Student: The target is thioredoxin-dependent peroxiredoxin: MSDILQPGQNAPSFSAPNQNGETVSLSDFEGKWLVIYFYPKDDTPGCTTEAKDFSAYVDDFSKLGASIIGVSTDSQKSHCKFIDKHNLTITLLSDPEHQVADAFSVWRLKKFMGKEYMGIERSTFIVSPDQKIAYTWTKVKTKDHAQTVLTRLQALVNQ

The starting binder is: DDEFEEYLKEVLKRVKELVEKDKIEELIDLFEEGFDYFYEVGAYKELKKLMKKYKEVRKELKSR

Here is the predicted structure of the unmutated complex.
């Protein structure tokens, strides 16, 4: 398994469909800040909190020149249901083969009560307009996370 | 399969222990990790049962 991406490294290229089947790629964000976060599964309590909190801050992120996207192994259909159920306002990418997660090194060996399995390690990256990693969180706890990311982005933008 | 059902029973036993010991942070972590596990291994029936248990426990804790 690769080490987690560090600030200063080039952001990995990615390409995946959003909830509407439209392809979203790293290159779509040239010249803009990008917050890309990885979560295990639609509509579990923790993932719902995270998505709703990011959605609540969408306008604040936009004022700083940033887009927000979430990535999980769920299908487009699952993402549509998740968005509709909770009135989410962020873009969700479908990564059922965990290719985007692999590129960001967040598809990891996890343990649960003595059982090992592969899955997404909840992580968030800020990508700068020149498409480098600007900040990284791993093993994220969802409480106040979106606010923490916004505060960090503000600091990065003010540099 | 019966293997996942038996494992869910082990998880629920641990849930009971953490509730009795009032270890709220560990309890939340256990549920979230359990959700991830049962989803990734394809144990969707067990996932649904665990999510239902989470709601019951959350309601119980709010009433304390």
């Amino acid at each position: 398994m690769s080490d987690i991406l560090q600030p200063g490294q080039n952001a990995p290229s990615f390409s995946a469909p959003n909830q509407n089947g439209e392809t979203v790629s790293l290159s779509d964000f040239e010249g803009k800040w990008l917050v890309i976060y990885f979560y295990p599964k639609d509509d579990t309590p923790g993932c719902t909190t995270e998505a709703k909190d990011f959605s609540a801050y969408v306008d604040d992120f936009s004022k700083l020149g940033a887009s927000i996207i979430g990535v999980s192994t769920d299908s487009q259909k699952s993402h549509c249901k998740f968005i509709d159920k909770h009135n989410l306002t962020i873009t969700l990418l479908s990564d059922p083969e965990h290719q985007v997660a692999d590129a960001f090194s967040v598809w990891r060996l996890k343990k649960f009560m003595g059982k090992e399995y592969m899955g997404i390690e909840r992580s968030t990256f800020i990508v700068s307009p020149d498409q480098k990693i600007a900040y990284t969180w791993t093993k994220v706890k969802t409480k106040d996370h979106a606010q923490t990311v916004l505060t960090r982005l503000q600091a990065l933008v003010n540099q | 399969d019966d293997e996942f059902e038996e494992y869910l029973k082990e998880v629920l036993k641990r849930v009971k222990e953490l509730v009795e010991k009032d270890k709220i942070e560990e309890l939340i972590d256990l549920f979230e990790e359990g959700f991830d596990y049962f989803y990734e291994v394809g144990a969707y029936k067990e996932l649904k049962k665990l999510m239902k248990k989470y709601k019951e426990v959350r309601k119980e804790l709010k009433s304390r």

All structures and binding outcomes here are computed, not measured.

The first variant carries Y7A, E10I and L30T. On binder helix 1, Y7 lies against the target's F112 and K115 and hydrogen-bonds to the F112 and M113 backbone, while E10 grazes M113. L30, on helix 2, meets F112 and M113. Is the predicted grip firmer than the parent sequence's?

Tutor: No, it is less firm. I10 gains contact with the target's M113, but A7 loses its hold and T30 only brushes F112 and M113. The smaller side chains probably cover this hydrophobic patch poorly.

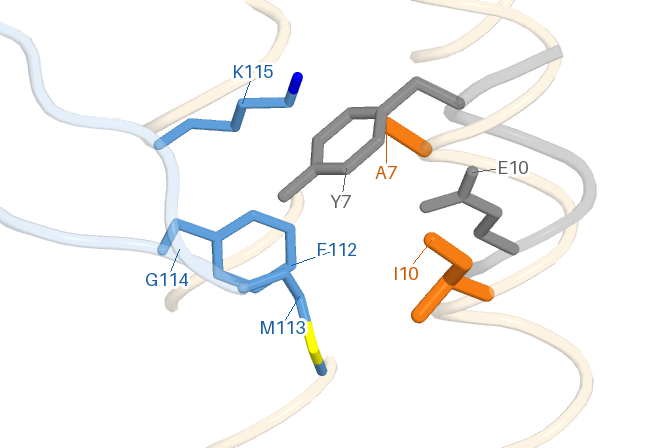
Y7A and E10I near F112, M113 and K115, with old side chains gray, new ones orange and target residues blue. Dashes in these pictures mark polar contacts in a single prediction; only those that persist from model to model count as bonds in the text.

Student: Next are E33K, Y39L and E40A on helix 2. E33 touches the target's F112, Y39 meets K41 and hydrogen-bonds to T73, and E40 reaches W107, Y117 and G119. True or false: predicted binding weakens.

Tutor: True. K33 and L39 keep the target's F112 and K41, but the T73 hydrogen bond goes, and A40 reaches only Y117. Either loss could contribute.

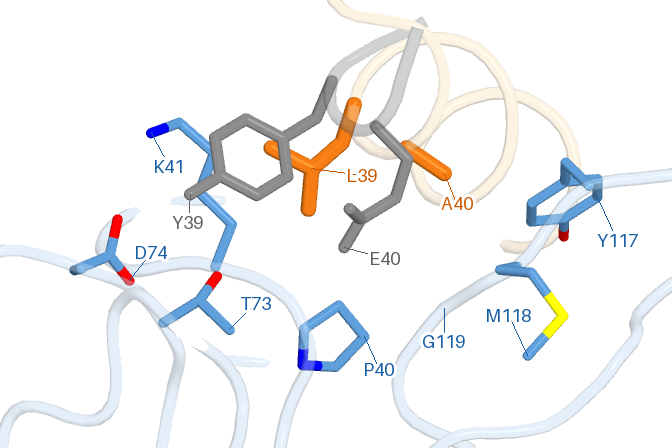
E40A and Y39L near the target's K41, T73 and Y117.

Student: Take E33L, G34L and Y39W. E33 rests on the target's F112, G34 skims it, and Y39 engages K41 and T73. Is the predicted effect on affinity positive, negative or null?

Tutor: Strongly negative. No reliable binding arrangement emerges, so new contacts cannot be read. Crowding by the added bulk is only a guess.

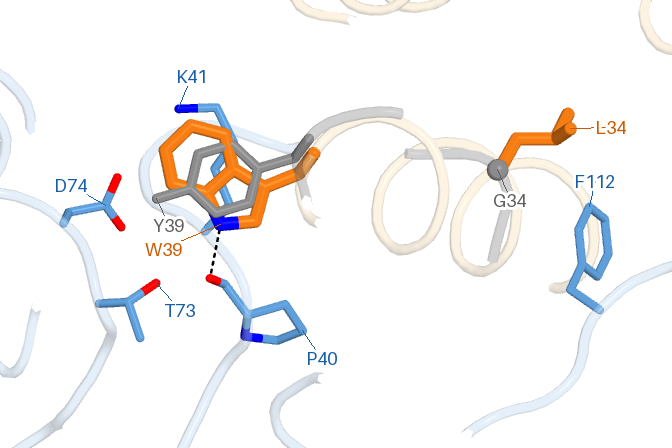
Y39W and G34L with the target's K41, T73 and F112.

Student: Is combining E33K, F35L and E40L a predicted improvement? E33 meets the target's F112, F35 covers T44 and P45, and E40 spans W107, Y117 and G119.

Tutor: No, a large step backward. K33 still meets the target's F112, but L35 keeps only T44 and L40 only Y117. Leucine may lack the shape to fill either site, though the three effects cannot be separated.

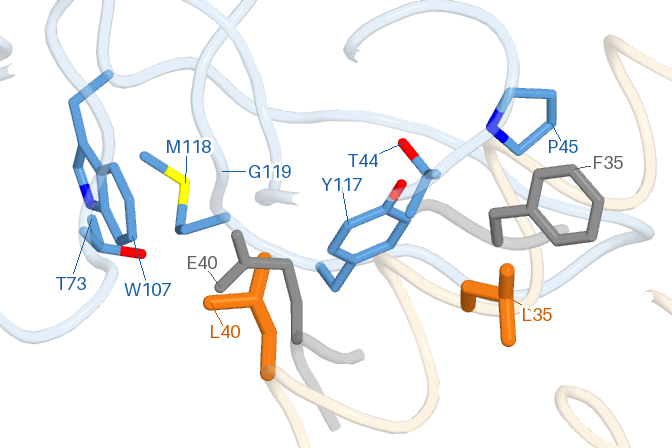
E40L and F35L near the target's T44, P45, W107 and Y117.

Student: What about Y7V alone, replacing the ring that touches the target's F112 and K115 and bonds to its backbone? Is the modelled hold firmer?

Tutor: Yes, firmer. V7 loses the hydrogen bonds but nestles against the target's F112, M113 and K115. Binder E3 gains a salt bridge to K115, and binder V41 meets the target's Y117. A compact hydrophobic group may let the neighbors settle closer. This becomes the parent sequence.

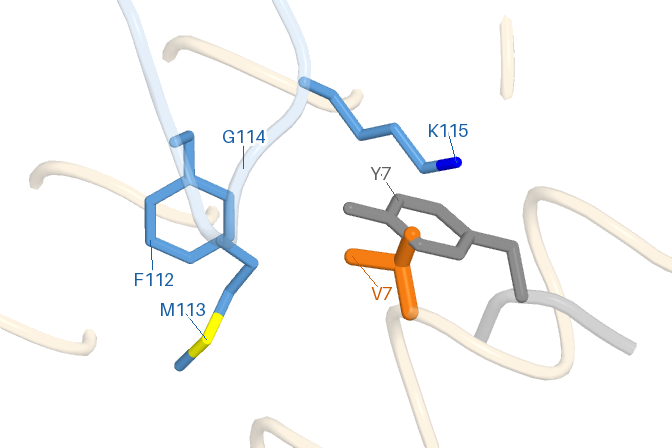
Y7V beside the target's F112, M113 and K115.

Student: Now E10L, L47F and Y54R. E10 grazes the target's M113; on helix 3, L47 has no stable contact and Y54 lies on the target's P45. True or false: predicted binding drops.

Tutor: True. L10 meets the target's M113, but neither F47 nor R54 finds a steady partner, and binder E3 loses its salt bridge. Aromatic rings stack well on proline, so uncovering P45 is a plausible cause.

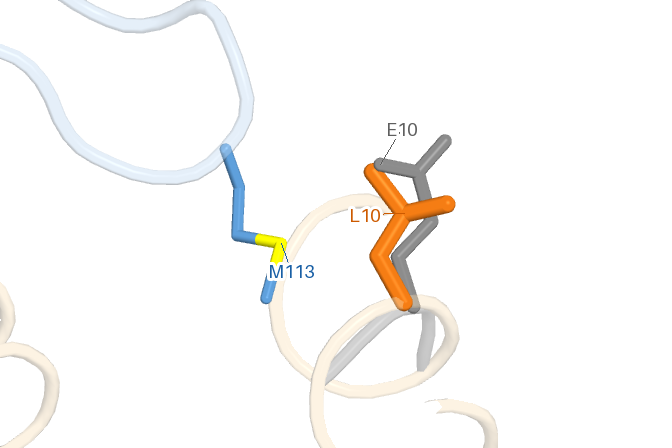
E10L beside the target's M113.

Student: K62, near the end of helix 3, has no lasting target contact. Which way does K62A move predicted affinity?

Tutor: The effect is about null. A62 also stays clear of the target, which likely explains it. The parent sequence keeps K62.

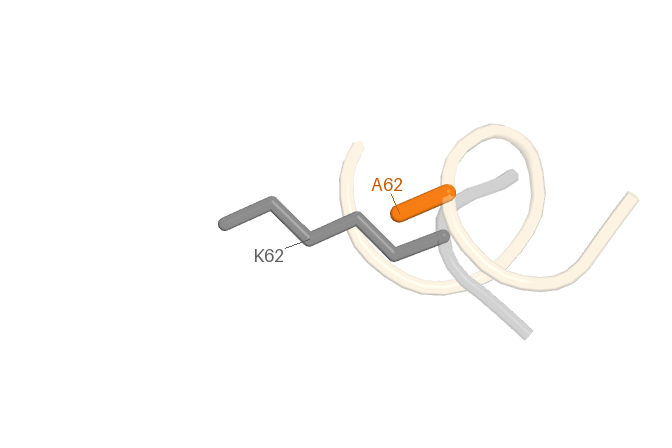
K62A, with no target residue close enough to draw.

Student: Binder V41, on helix 2, touches the target's Y117. Is V41Y expected to improve on the parent sequence?

Tutor: No, it is a major setback. Y41 keeps the target's Y117 and hydrogen-bonds to the E116 backbone, while binder E40 loses the target's G119. The larger ring may disturb the fit, but the contacts hardly explain so large a drop.

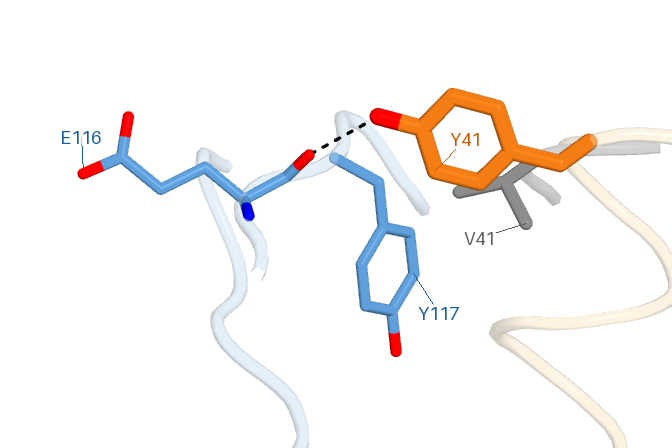
V41Y beside the target's E116 and Y117.

Student: Consider E10L, D36S and K53Y. E10 brushes the target's M113, D36 on helix 2 touches P40 and forms a salt bridge with K110, and K53 on helix 3 has no steady partner. Is the target held more firmly in the prediction?

Tutor: Yes. S36 keeps the target's P40 without the salt bridge, L10 only brushes M113, and Y53 stays unengaged. Elsewhere, binder R14, E32 and Y39 gain the target's M113, R122 and P40, respectively, with E32 forming a salt bridge. Serine may be easier to bury than aspartate, but no single replacement can take the credit. All three enter the parent sequence.

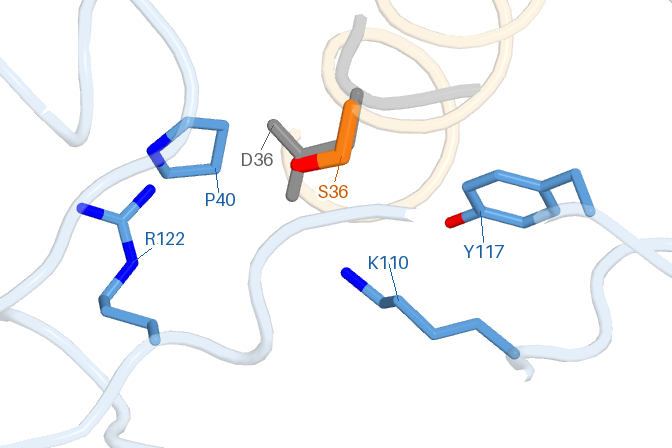
D36S near the target's P40, K110, Y117 and R122.

Student: Next come K9R, L47F and R58M. Only L47 touches the target, and faintly, at K41. True or false: the modelled binding is weaker.

Tutor: False, it is about as good. F47 meets the target's K41 and T44, while R9 and M58 stay clear. Binder M51 loses T44 and other contacts shift, so gains and losses may cancel. The parent sequence stands.

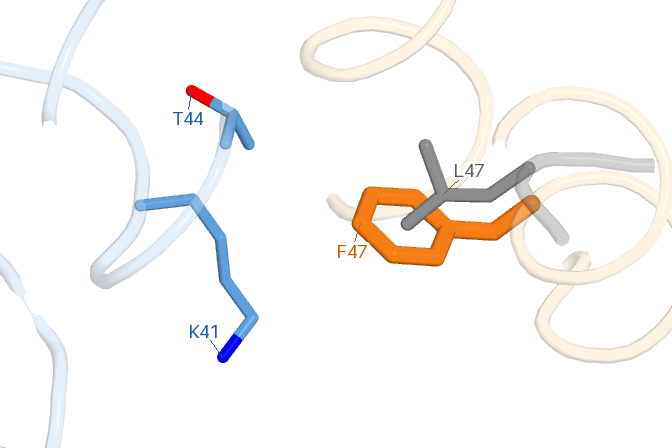
L47F beside the target's K41 and T44.

Student: V7 sits against the target's F112, M113 and K115. Is V7A positive, negative or null for predicted affinity?

Tutor: Negative. A7 has no steady contact. Alanine seems too short to reach this patch, which valine fills with less bulk than tyrosine.

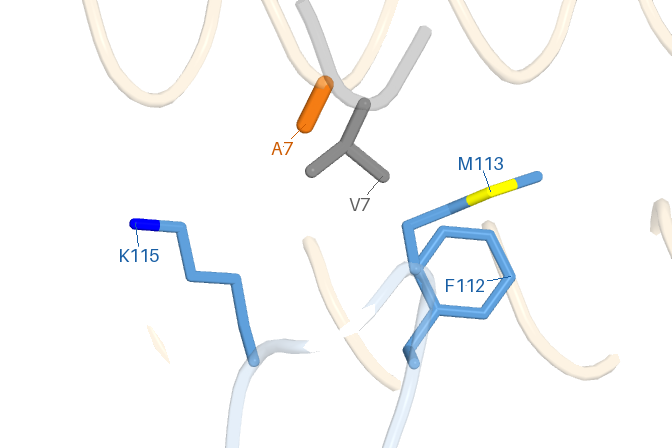
V7A near the target's F112, M113 and K115.

Student: K49, on helix 3, has no regular target partner. Is K49L a predicted improvement?

Tutor: No, it is roughly equal and is not kept. L49 finds no partner either, so the extra hydrophobicity apparently has nothing to act on.

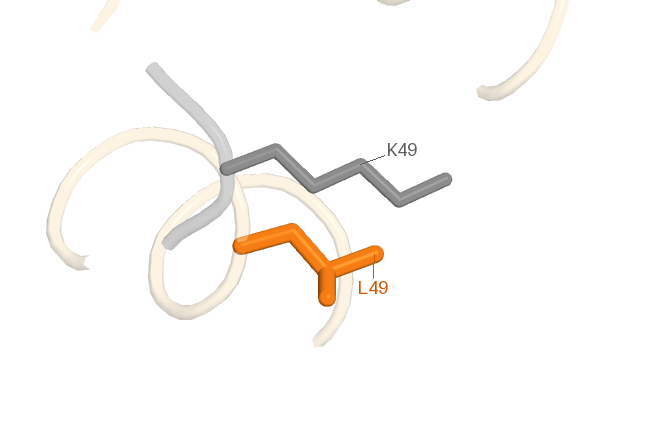
K49L, with no target residue within drawing range.

Student: E40 lies along the target's W107, Y117 and G119 and now hydrogen-bonds to the I120 backbone. Does E40M tighten the predicted hold?

Tutor: No, it is about as firm. M40 loses the hydrogen bond but touches all four target residues, plus P40. Glutamate and methionine are long and flexible, whereas alanine and leucine reached only Y117, so reach may matter more than charge. E40 stays.

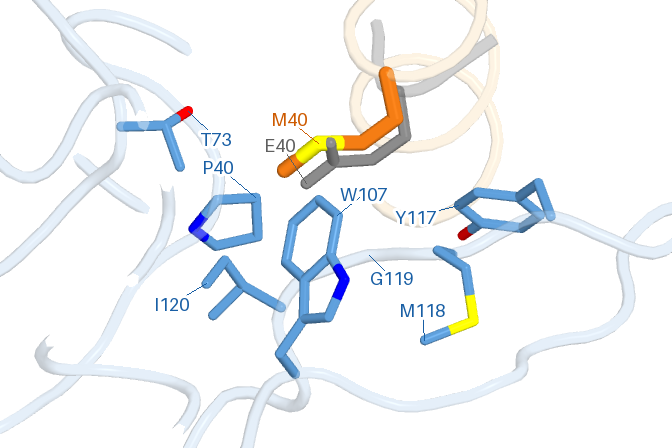
E40M among the target's P40, W107, Y117, G119 and I120.

Student: E3, on helix 1, leans on the target's K115 and forms a salt bridge with it. True or false: E3I weakens predicted binding.

Tutor: False, it is much the same. I3 still touches the target's K115. An exposed salt bridge competes with water, so it may be worth little more than nonpolar contact. E3 remains.

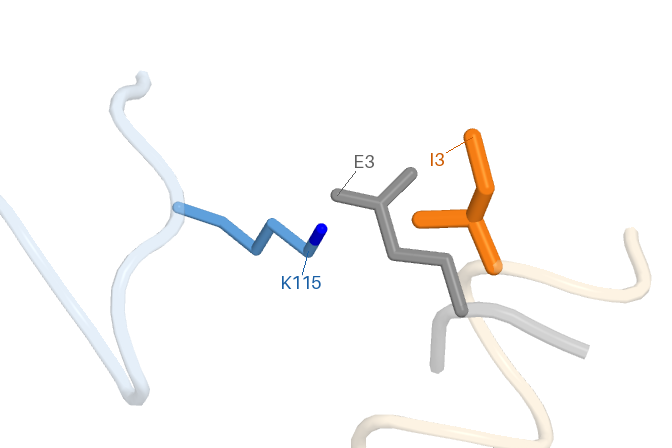
E3I beside the target's K115.

Student: What is the predicted effect of K21E, Y37F and K59A on affinity? Y37, on helix 2, contacts the target's F112, K115 and Y117; neither lysine has a stable contact.

Tutor: Essentially null. F37 keeps all three partners, while E21 and A59 have none, suggesting the hydroxyl at position 37 is dispensable. The parent sequence is unchanged.

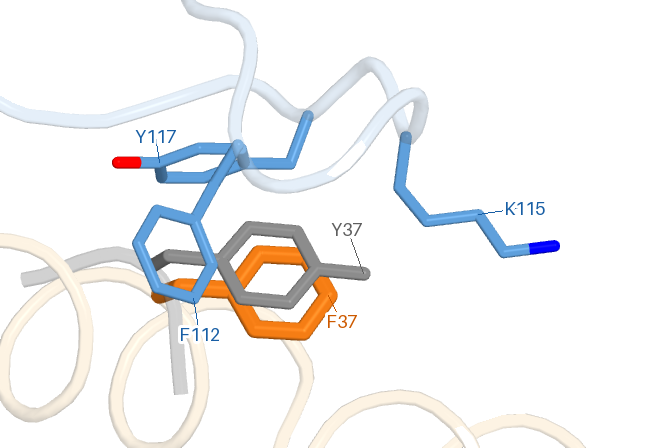
Y37F among the target's F112, K115 and Y117.

Student: Are V11I, F35W and Y37H together expected to beat the parent sequence? V11 on helix 1 meets the target's F112 and M113, F35 meets P45, and Y37 meets F112, K115 and Y117.

Tutor: No, they fall far behind. All those contacts persist and W35 adds the target's T44, so the contacts don't explain it. Polar histidine may suit its aromatic neighbors poorly, or the two larger side chains may crowd the interface.

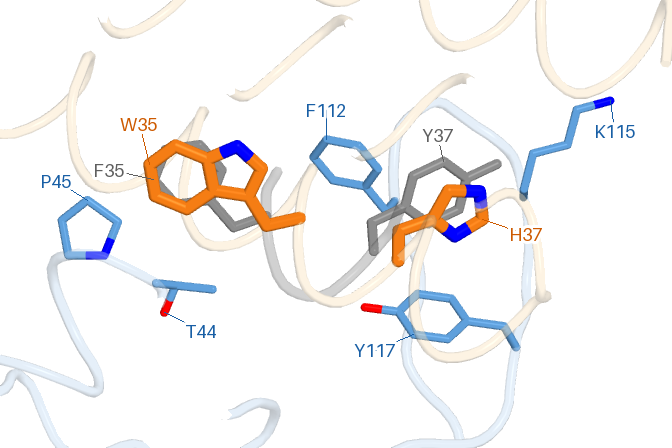
Y37H and F35W near the target's T44, P45, F112 and Y117.

Student: Which design is best overall, and what does this target want?

Tutor: The best predicted binder carries Y7V, E10L, D36S and K53Y, and has a confidently modelled interface: DDEFEEVLKLVLKRVKELVEKDKIEELIDLFEEGFSYFYEVGAYKELKKLMKYYKEVRKELKSR

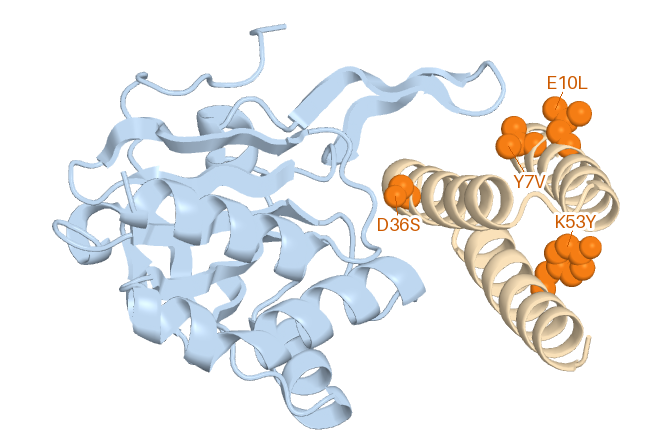
The final complex, with the target pale blue, the binder pale orange and side chains that differ from the start as orange spheres.

Tutor: The predictions favor close hydrophobic cover of the target's F112, M113, K115 and Y117 by binder positions 7, 11, 30, 37 and 41. Valine does best among the residues tried at 7 and beats tyrosine at 41, while 37 accepts tyrosine or phenylalanine.

Binder position 40 suits a long, flexible glutamate or methionine reaching the target's W107 and G119. The best design also keeps F35 and Y54 on the target's P45, and Y39 on K41 and T73, with S36 against P40, although these were changed only in combinations. Binder D29 and E32 pair with the target's K141 and R122, but the salt bridges from positions 3 and 36 appear expendable.

The predictions argue against alanine at 7, tyrosine at 41 and, less certainly, leucine or tryptophan at 35 and 39 or histidine at 37. Changing noncontacting positions such as 49 and 62 offers little, and an extra contact or hydrogen bond does not by itself improve predicted binding.